Interviewer: The target is a CRM domain-containing protein from Verrucomicrobiota, possibly just one domain of it: MTLSGKDRGKIKSVLKTRKVDLKLGKKGLSSNFLDEAKKVISVDKMIKVSLDADKRKRKEQTQAFAQTLGLSHISTVGRTASFCQVDEF

The starting nanobody, numbered sequentially along its chain, is: EVQLVESGGGLVEAGGSLRLSCVASGLTFFLMATAWFRQVPGQEREFVSHISAGGAITYYADSVKGRFTISRDNAKNAMYLQMNELKPDDTAVYYCAAVFGPTGGYSGPNNYEFWGQGTQVTVSS

Modelled complex:
């Protein structure tokens, strides 16, 4: 299923008030980090993560995180990136 | 906006079964934790069951454990309550409720933002 612009706006608004679920450590997108992220996603279908201080690394991490876990990237504000899992139906 | 519509209520004899459905409008249902509550006139809404948006976590009131099963089908924007071994005490209006996670609690009506209009379940002795 593909998110409409209206639906993305609603999802962005919901994620705006969500607290950060996980913070990326020095090891980056480790298997442990990804496993913890999967647990959050399995419950809420959405996740907010704090990424690297470096803007270029954050962009790469955002893309890799979304691709690895099959997530839609919804927004990034500062160091935090928000994602949701849209199931194929 | 999000609208929830319950169905499947009716009259059934004690020991019987019913399956309630809650169908949601809008694509964002898959991001919401959902629950069933029930209410007898003159009483507060009573928690029945809860299922997380992803389906990974479920909770049941002690009075329905082993008899009721909550499930969801995000592809159909639907949540279900299978009610087996029904008792006269299960007679109530059943409400579907929803909220975006994370939830601070699951059993209080104040934990939920969106509500359906309810469906009557009547269990005769």
């Amino acid at each position: 299923m593909t998110l409409s612009g209206k639906d993305r706006g609603k999802i962005k608004s919901v994620l705006k008030t969500r607290k950060v679920d996980l913070k990326l450590g020095k090891k980056g997108l480790s298997s442990n980090f990804l496993d913890e992220a999967k647990k959050v996603i399995s419950v809420d279908k959405m996740i907010k993560v704090s990424l690297d201080a470096d803007k270029r690394k954050r962009k790469e991490q955002t893309q890799a995180f979304a691709q690895t876990l099959g997530l839609s990237h919804i927004s990034t504000v500062g160091r935090t990136a928000s994602f949701c899992q849209v199931d194929e139906f | 906006e999000v609208q929830l519509v319950e169905s499947g209520g009716g009259l059934v004899e004690a020991g019987g079964s019913l399956r309630l459905s809650c169908v949601a409008s809008g694509l964002t249902f898959f991001l919401m934790a959902t629950a069933w509550f029930r209410q007898v006139p003159g009483q507060e809404r009573e928690f029945v069951s809860h299922i997380s948006a992803g389906g990974a976590i479920t909770y049941y009131a002690d009075s329905v454990k082993g008899r009721f099963t909550i499930s969801r089908d995000n592809a159909k924007n639907a949540m279900y309550l299978q009610m087996n071994e029904l008792k006269p005490d299960d007679t109530a209006v059943y409400y579907c409720a929803a909220v975006f996670g994370p939830t601070g609690g699951y059993s209080g009506p104040n934990n939920y933002e969106f509500w359906g209009q309810g469906t009557q379940v009547t269990v005769s002795s």

Designer: All structures and outcomes here are computed predictions, with no experimental confirmation.

Interviewer: The first step changes the binder's phenylalanine 30 to serine, in CDR1. What happens?

Designer: Phe30 rests against target Lys45 and Val86, and without it predicted binding is weaker. Serine only grazes target Lys45, Gln85 and Asp87, probably too small to cover the surface the ring did.

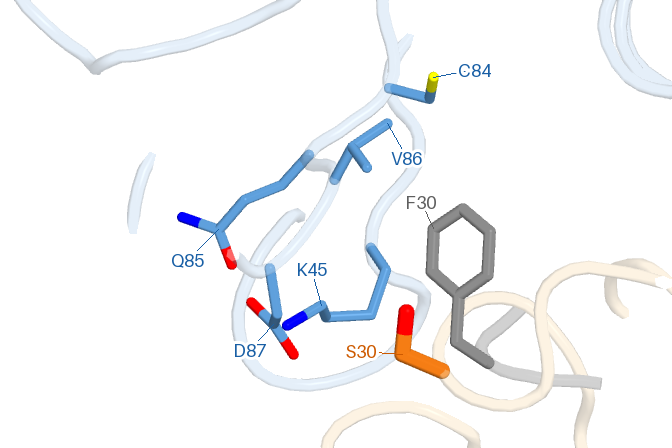
Phenylalanine 30 to serine near target Lys45 and Val86, with the old side chain gray, the new one orange and target residues blue. Only one of the repeated predictions is pictured each time, with dashes for its possible hydrogen bonds; some don't hold up in repeat predictions, and the text doesn't count them.

Interviewer: What about phenylalanine 30 to tyrosine, serine 52 to alanine and proline 102 to isoleucine?

Designer: Besides Phe30's contacts, Ser52 in CDR2 meets target Val43, and Pro102 in CDR3 meets target Arg18. This ranks far lower. No reliable placement emerges, so I cannot single out a cause.

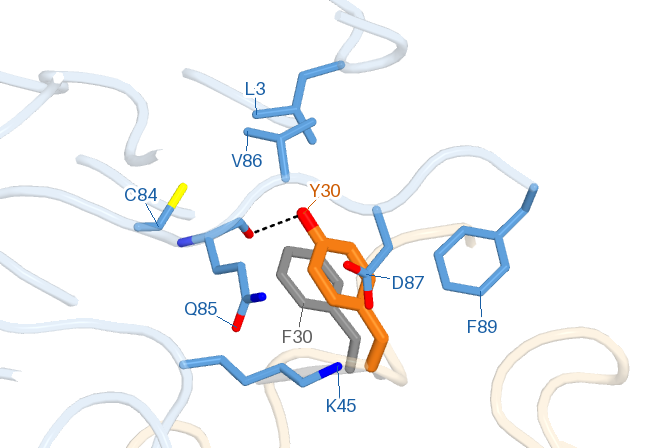
Phenylalanine 30 to tyrosine, with target Lys45, Val86 and Phe89.

Interviewer: And methionine 32 to threonine with phenylalanine 100 to tyrosine?

Designer: Met32 has no steady target contact, while Phe100 lies against target Val14. The pair is predicted to be very damaging. The binding position becomes uncertain, leaving no contacts to explain why.

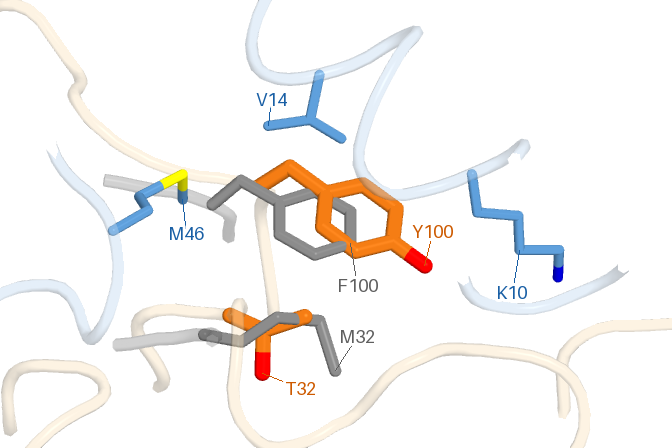
Phenylalanine 100 to tyrosine and methionine 32 to threonine, with target Lys10, Val14 and Met46.

Interviewer: Next is threonine 28 to valine, again with phenylalanine 100 to tyrosine.

Designer: Thr28 touches target Lys10 and Ile11, on the same helix as Phe100's partner Val14. This comes out ahead in the prediction and becomes the current lead. Both positions keep their partners, while binder Phe30 gains target Ile11 and binder Leu31 gains target Met46, though binder Leu27 and Ala56 lose contacts. Valine swaps a hydroxyl for a methyl, which may suit that greasy helix face, but neither replacement is isolated.

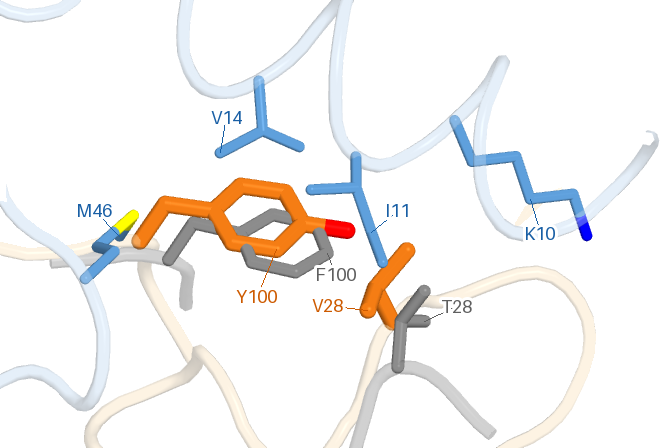
Threonine 28 to valine and phenylalanine 100 to tyrosine, with target Lys10, Ile11 and Val14.

Interviewer: From there, glycine 26 to alanine and glycine 101 to lysine?

Designer: Gly26 skims target Lys10, and Gly101's backbone hydrogen-bonds to target Arg18. Predicted binding is much weaker, and the complex has no dependable arrangement. Lysine may be repelled by that arginine, or either loop may need glycine's flexibility.

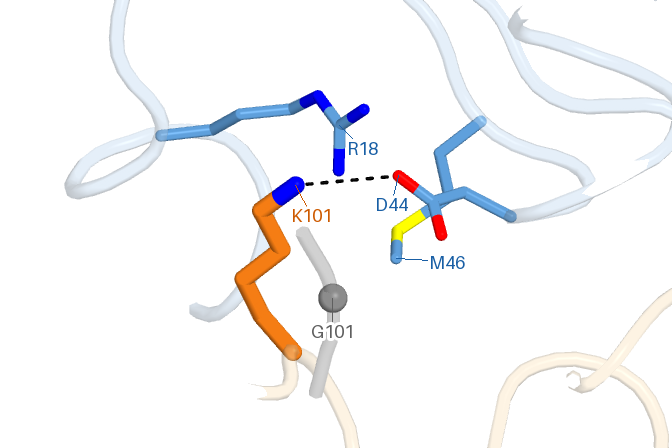
Glycine 101 to lysine, with target Arg18, Asp44 and Met46.

Interviewer: How about phenylalanine 30 to serine, isoleucine 57 to glutamate and glycine 104 to arginine?

Designer: Phe30 now spans target Ile11, Lys45 and Val86, Ile57 touches target Val43, and Gly104 has no stable partner. The set ranks lower. Glu57 keeps its contact and Arg104 finds none, while Ser30 hardly reaches the target and binder Gly101 loses its hydrogen bond. The missing ring is a plausible cause, given the first step.

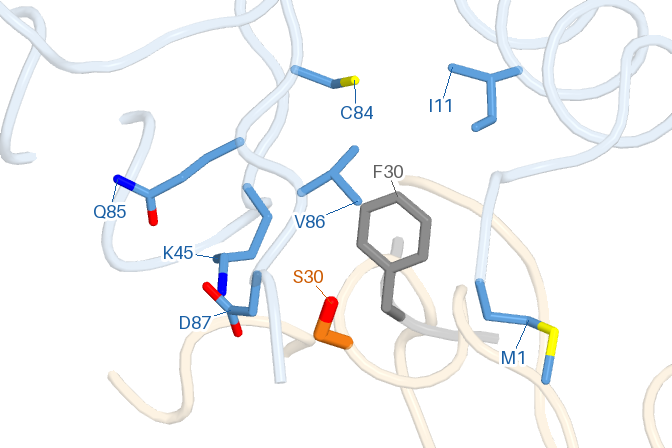
Phenylalanine 30 to serine, with target Ile11, Lys45 and Val86.

Interviewer: What does serine 52 to arginine do alone?

Designer: Ser52 sits against target Val43, and the replacement is predicted to be very harmful. Arginine keeps that contact and adds a salt bridge to target Asp44, but binder Val28 and Phe30 both lose target Ile11. Its bulk may push the binder out of register, costing more than the charge pair returns.

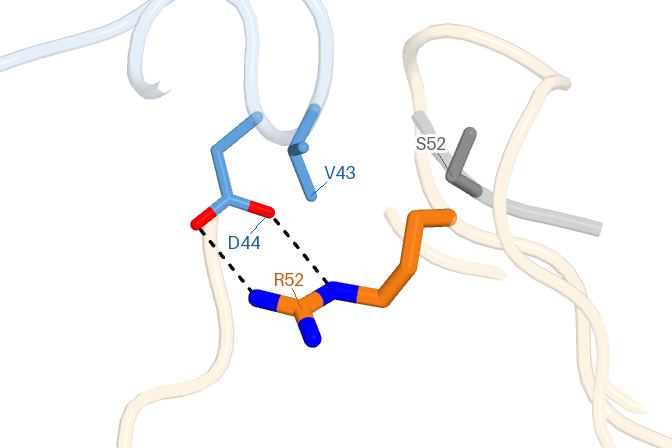
Serine 52 to arginine, with target Val43 and Asp44.

Interviewer: Then phenylalanine 30 to serine, serine 52 to asparagine and isoleucine 57 to glutamate?

Designer: Phe30 covers its patch around target Ile11, and the other two touch target Val43. The trio comes out far behind in the prediction. Asn52 and Glu57 still meet Val43, but Ser30 lies against target Asp87 instead, and binder Val28 slips from target Lys10 and Ile11 to Asp7. CDR1 seems to lose its seating.

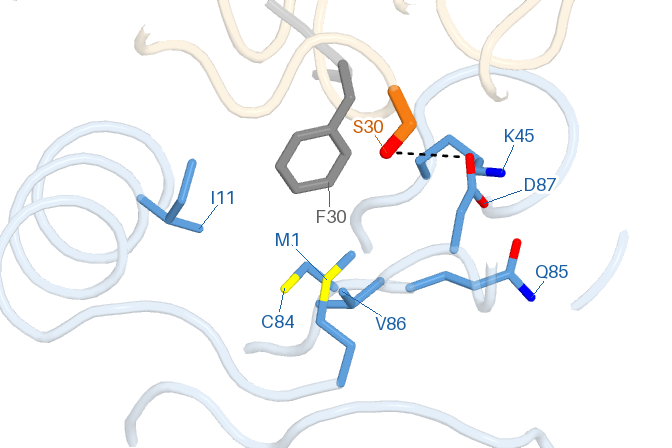
Phenylalanine 30 to serine, with target Ile11, Val86 and Asp87.

Interviewer: And alanine 56 to valine, in CDR2?

Designer: Ala56 only brushes target Ser42. With valine, predicted binding is stronger, and this becomes the current lead. Val56 nestles against target Ser42 and Val43, so its extra methyl groups probably fill space at the end of that helix.

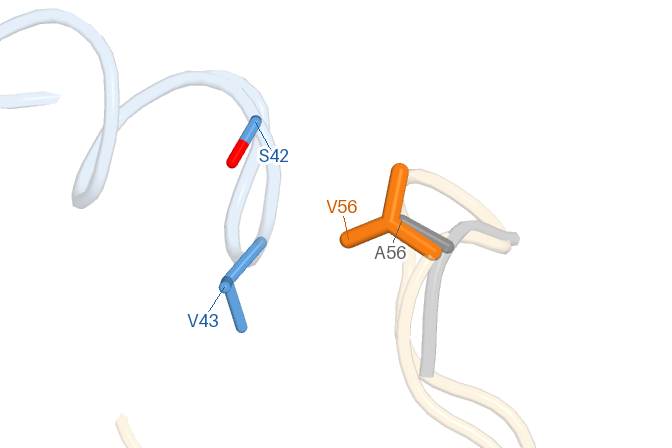
Alanine 56 to valine, with target Ser42 and Val43.

Interviewer: Now valine 28 to isoleucine, phenylalanine 30 to serine and threonine 103 to proline.

Designer: Val28 and Phe30 share target Ile11, while Thr103 has no regular contact. This is predicted to be highly damaging. The binder shifts, taking Ile28 to target Leu3 and Ser30 to target Asp87. Pro103 gains no partner, and CDR3 loses target Arg18. Any of the three could contribute.

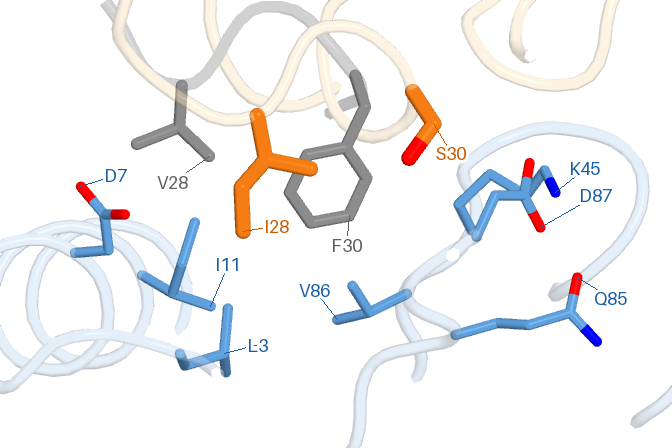
Phenylalanine 30 to serine and valine 28 to isoleucine, with target Leu3, Ile11 and Asp87.

Interviewer: What about glycine 105 to arginine, in CDR3?

Designer: Gly105 makes no lasting target contact, yet the replacement ranks much lower. Arginine makes none either. Binder Phe30 loses target Ile11, and binder Gly26 loses the backbone hydrogen bond it makes to target Lys10 in the current lead. The effect looks indirect, perhaps through loop shape.

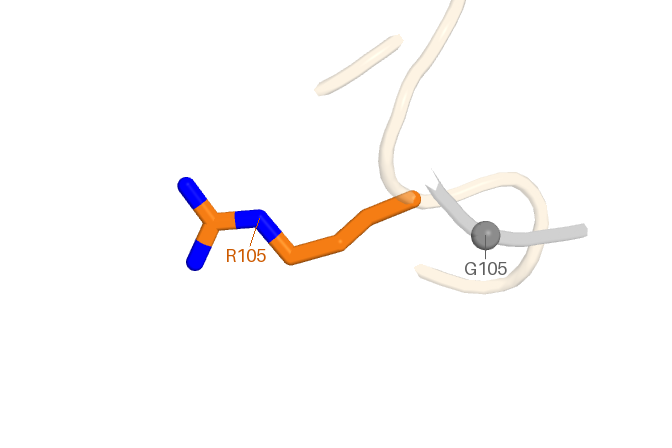
Glycine 105 to arginine, with no target residue near enough to draw.

Interviewer: Next, phenylalanine 30 to asparagine, valine 56 to glycine and glycine 101 to alanine?

Designer: These hold, respectively, the target's Ile11 patch, its Ser42 and Val43, and its Arg18. Predicted binding is far weaker. The binder moves, and all three new residues make only glancing contact. Losing two hydrophobic side chains and a hydrogen bond together probably removes too much support.

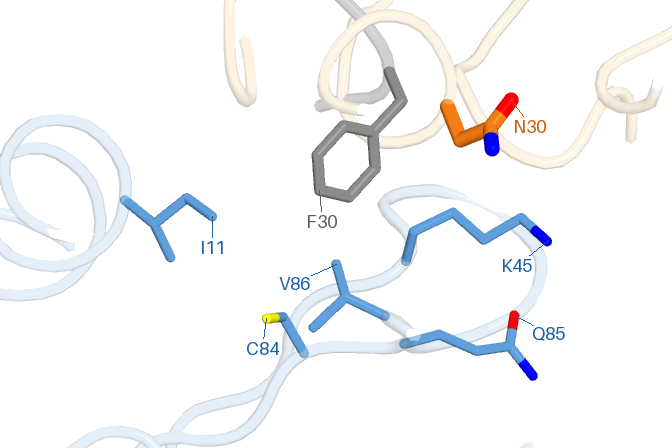
Phenylalanine 30 to asparagine, with target Ile11, Lys45 and Val86.

Interviewer: And glycine 26 to threonine by itself?

Designer: Gly26 makes that backbone bond to target Lys10. The replacement is predicted to be harmful. Threonine just skims target Asp7, and binder Phe30 loses target Ile11. A side chain here may disturb how CDR1 lies.

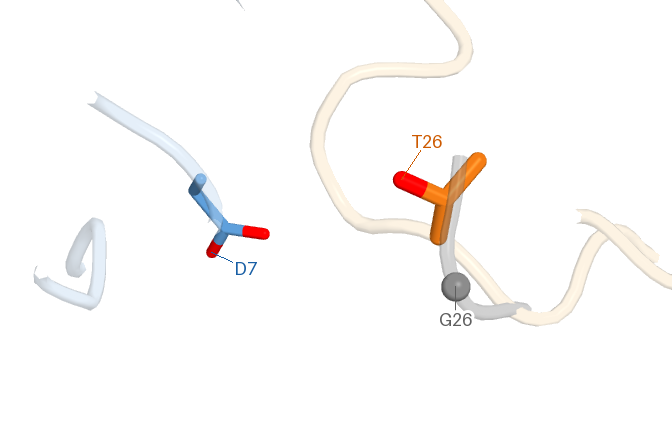
Glycine 26 to threonine near target Asp7, with the earlier binder overlaid on the new pose.

Interviewer: How do threonine 34 to methionine, isoleucine 57 to lysine and glycine 105 to aspartate fare?

Designer: Only Ile57 has a steady partner, target Val43. The combination comes out behind in the prediction. Lys57 keeps that contact and the others gain none, while binder Gly26 and Phe30 again lose target Lys10 and Ile11, respectively. That echoes the previous replacement of Gly105, without proving it responsible.

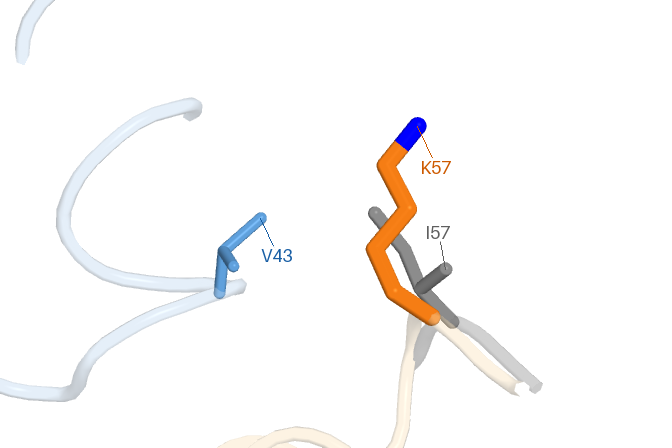
Isoleucine 57 to lysine, with target Val43.

Interviewer: What of valine 28 to isoleucine, phenylalanine 30 to serine and alanine 33 to serine?

Designer: Val28 touches target Lys10 and Ile11, Phe30 covers its usual patch, and Ala33 has no consistent partner. This ranks far lower. Ile28 moves to target Asp7, Ser30 makes only faint contacts, and Ser33 adds none. Both positions leave Ile11, which likely loosens CDR1.

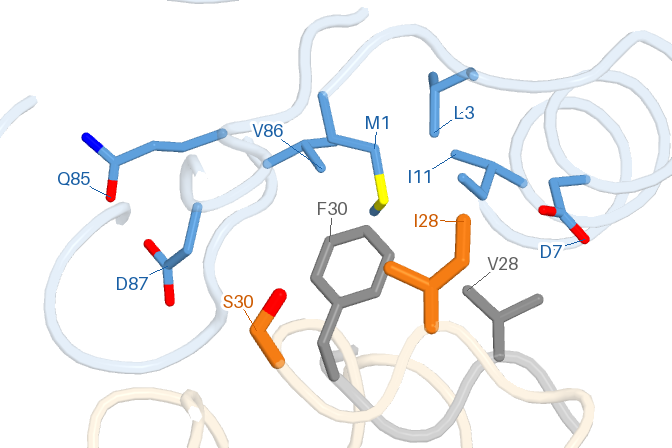
Phenylalanine 30 to serine and valine 28 to isoleucine, with target Asp7, Ile11 and Val86.

Interviewer: And methionine 32 to threonine, isoleucine 57 to glutamate and asparagine 111 to aspartate?

Designer: Ile57 touches target Val43, and the other two have no steady contact. The set is predicted to be advantageous and becomes the current lead. Glu57 still meets Val43, Thr32 and Asp111 gain no partners, and binder Gly26 loses its hydrogen bond, so contacts don't explain the gain. Added negative charge might suit this lysine-rich target. Thr32 and Glu57 both appeared in losing sets, so a combination's result cannot be pinned on each member.

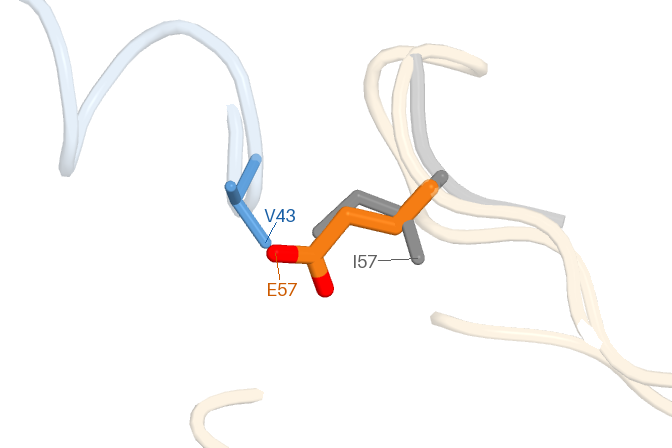
Isoleucine 57 to glutamate, with target Val43.

Interviewer: Which design is best overall?

Designer: That one, carrying Val28, Thr32, Val56, Glu57, Tyr100 and Asp111. It ranks far higher than the start, with a confidently predicted interface. Its sequence is: EVQLVESGGGLVEAGGSLRLSCVASGLVFFLTATAWFRQVPGQEREFVSHISAGGVETYYADSVKGRFTISRDNAKNAMYLQMNELKPDDTAVYYCAAVYGPTGGYSGPNDYEFWGQGTQVTVSS

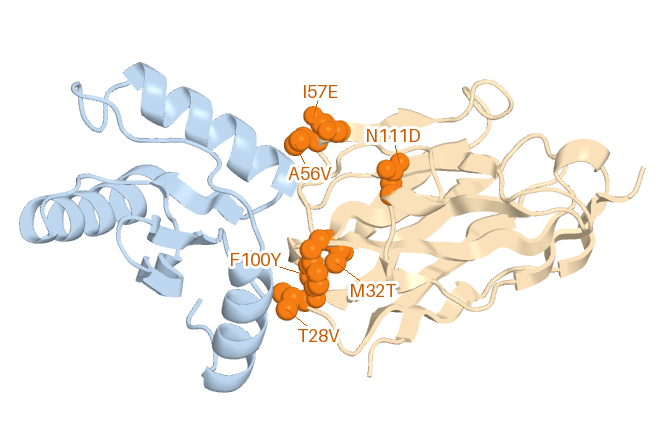
The final complex, with the target pale blue, the binder pale orange and side chains that differ from the start as orange spheres.

Interviewer: So what does this target want from a binder?

Designer: The predictions favor hydrophobic CDR1 side chains, Val28, Phe30 and Leu31, around target Ile11 and the neighboring Lys10, Lys45, Met46 and Val86. In CDR2, they favor a small Ser52, backbone hydrogen bonds from Ala53 and Gly54 to target Val43, and a compact hydrophobic Val56 against target Ser42 and Val43. Position 57 can carry glutamate. In CDR3, the favored arrangement puts an aromatic ring at 100 against target Val14, with Gly101 and Pro102 meeting target Arg18.

They disfavor small polar residues at binder position 30, arginine at 52, and replacing the glycines at 26, 101 or 105, though 101 never changes alone. Every design adding lysine or arginine ranks lower, and even a new salt bridge does not appear to make up for lost hydrophobic packing.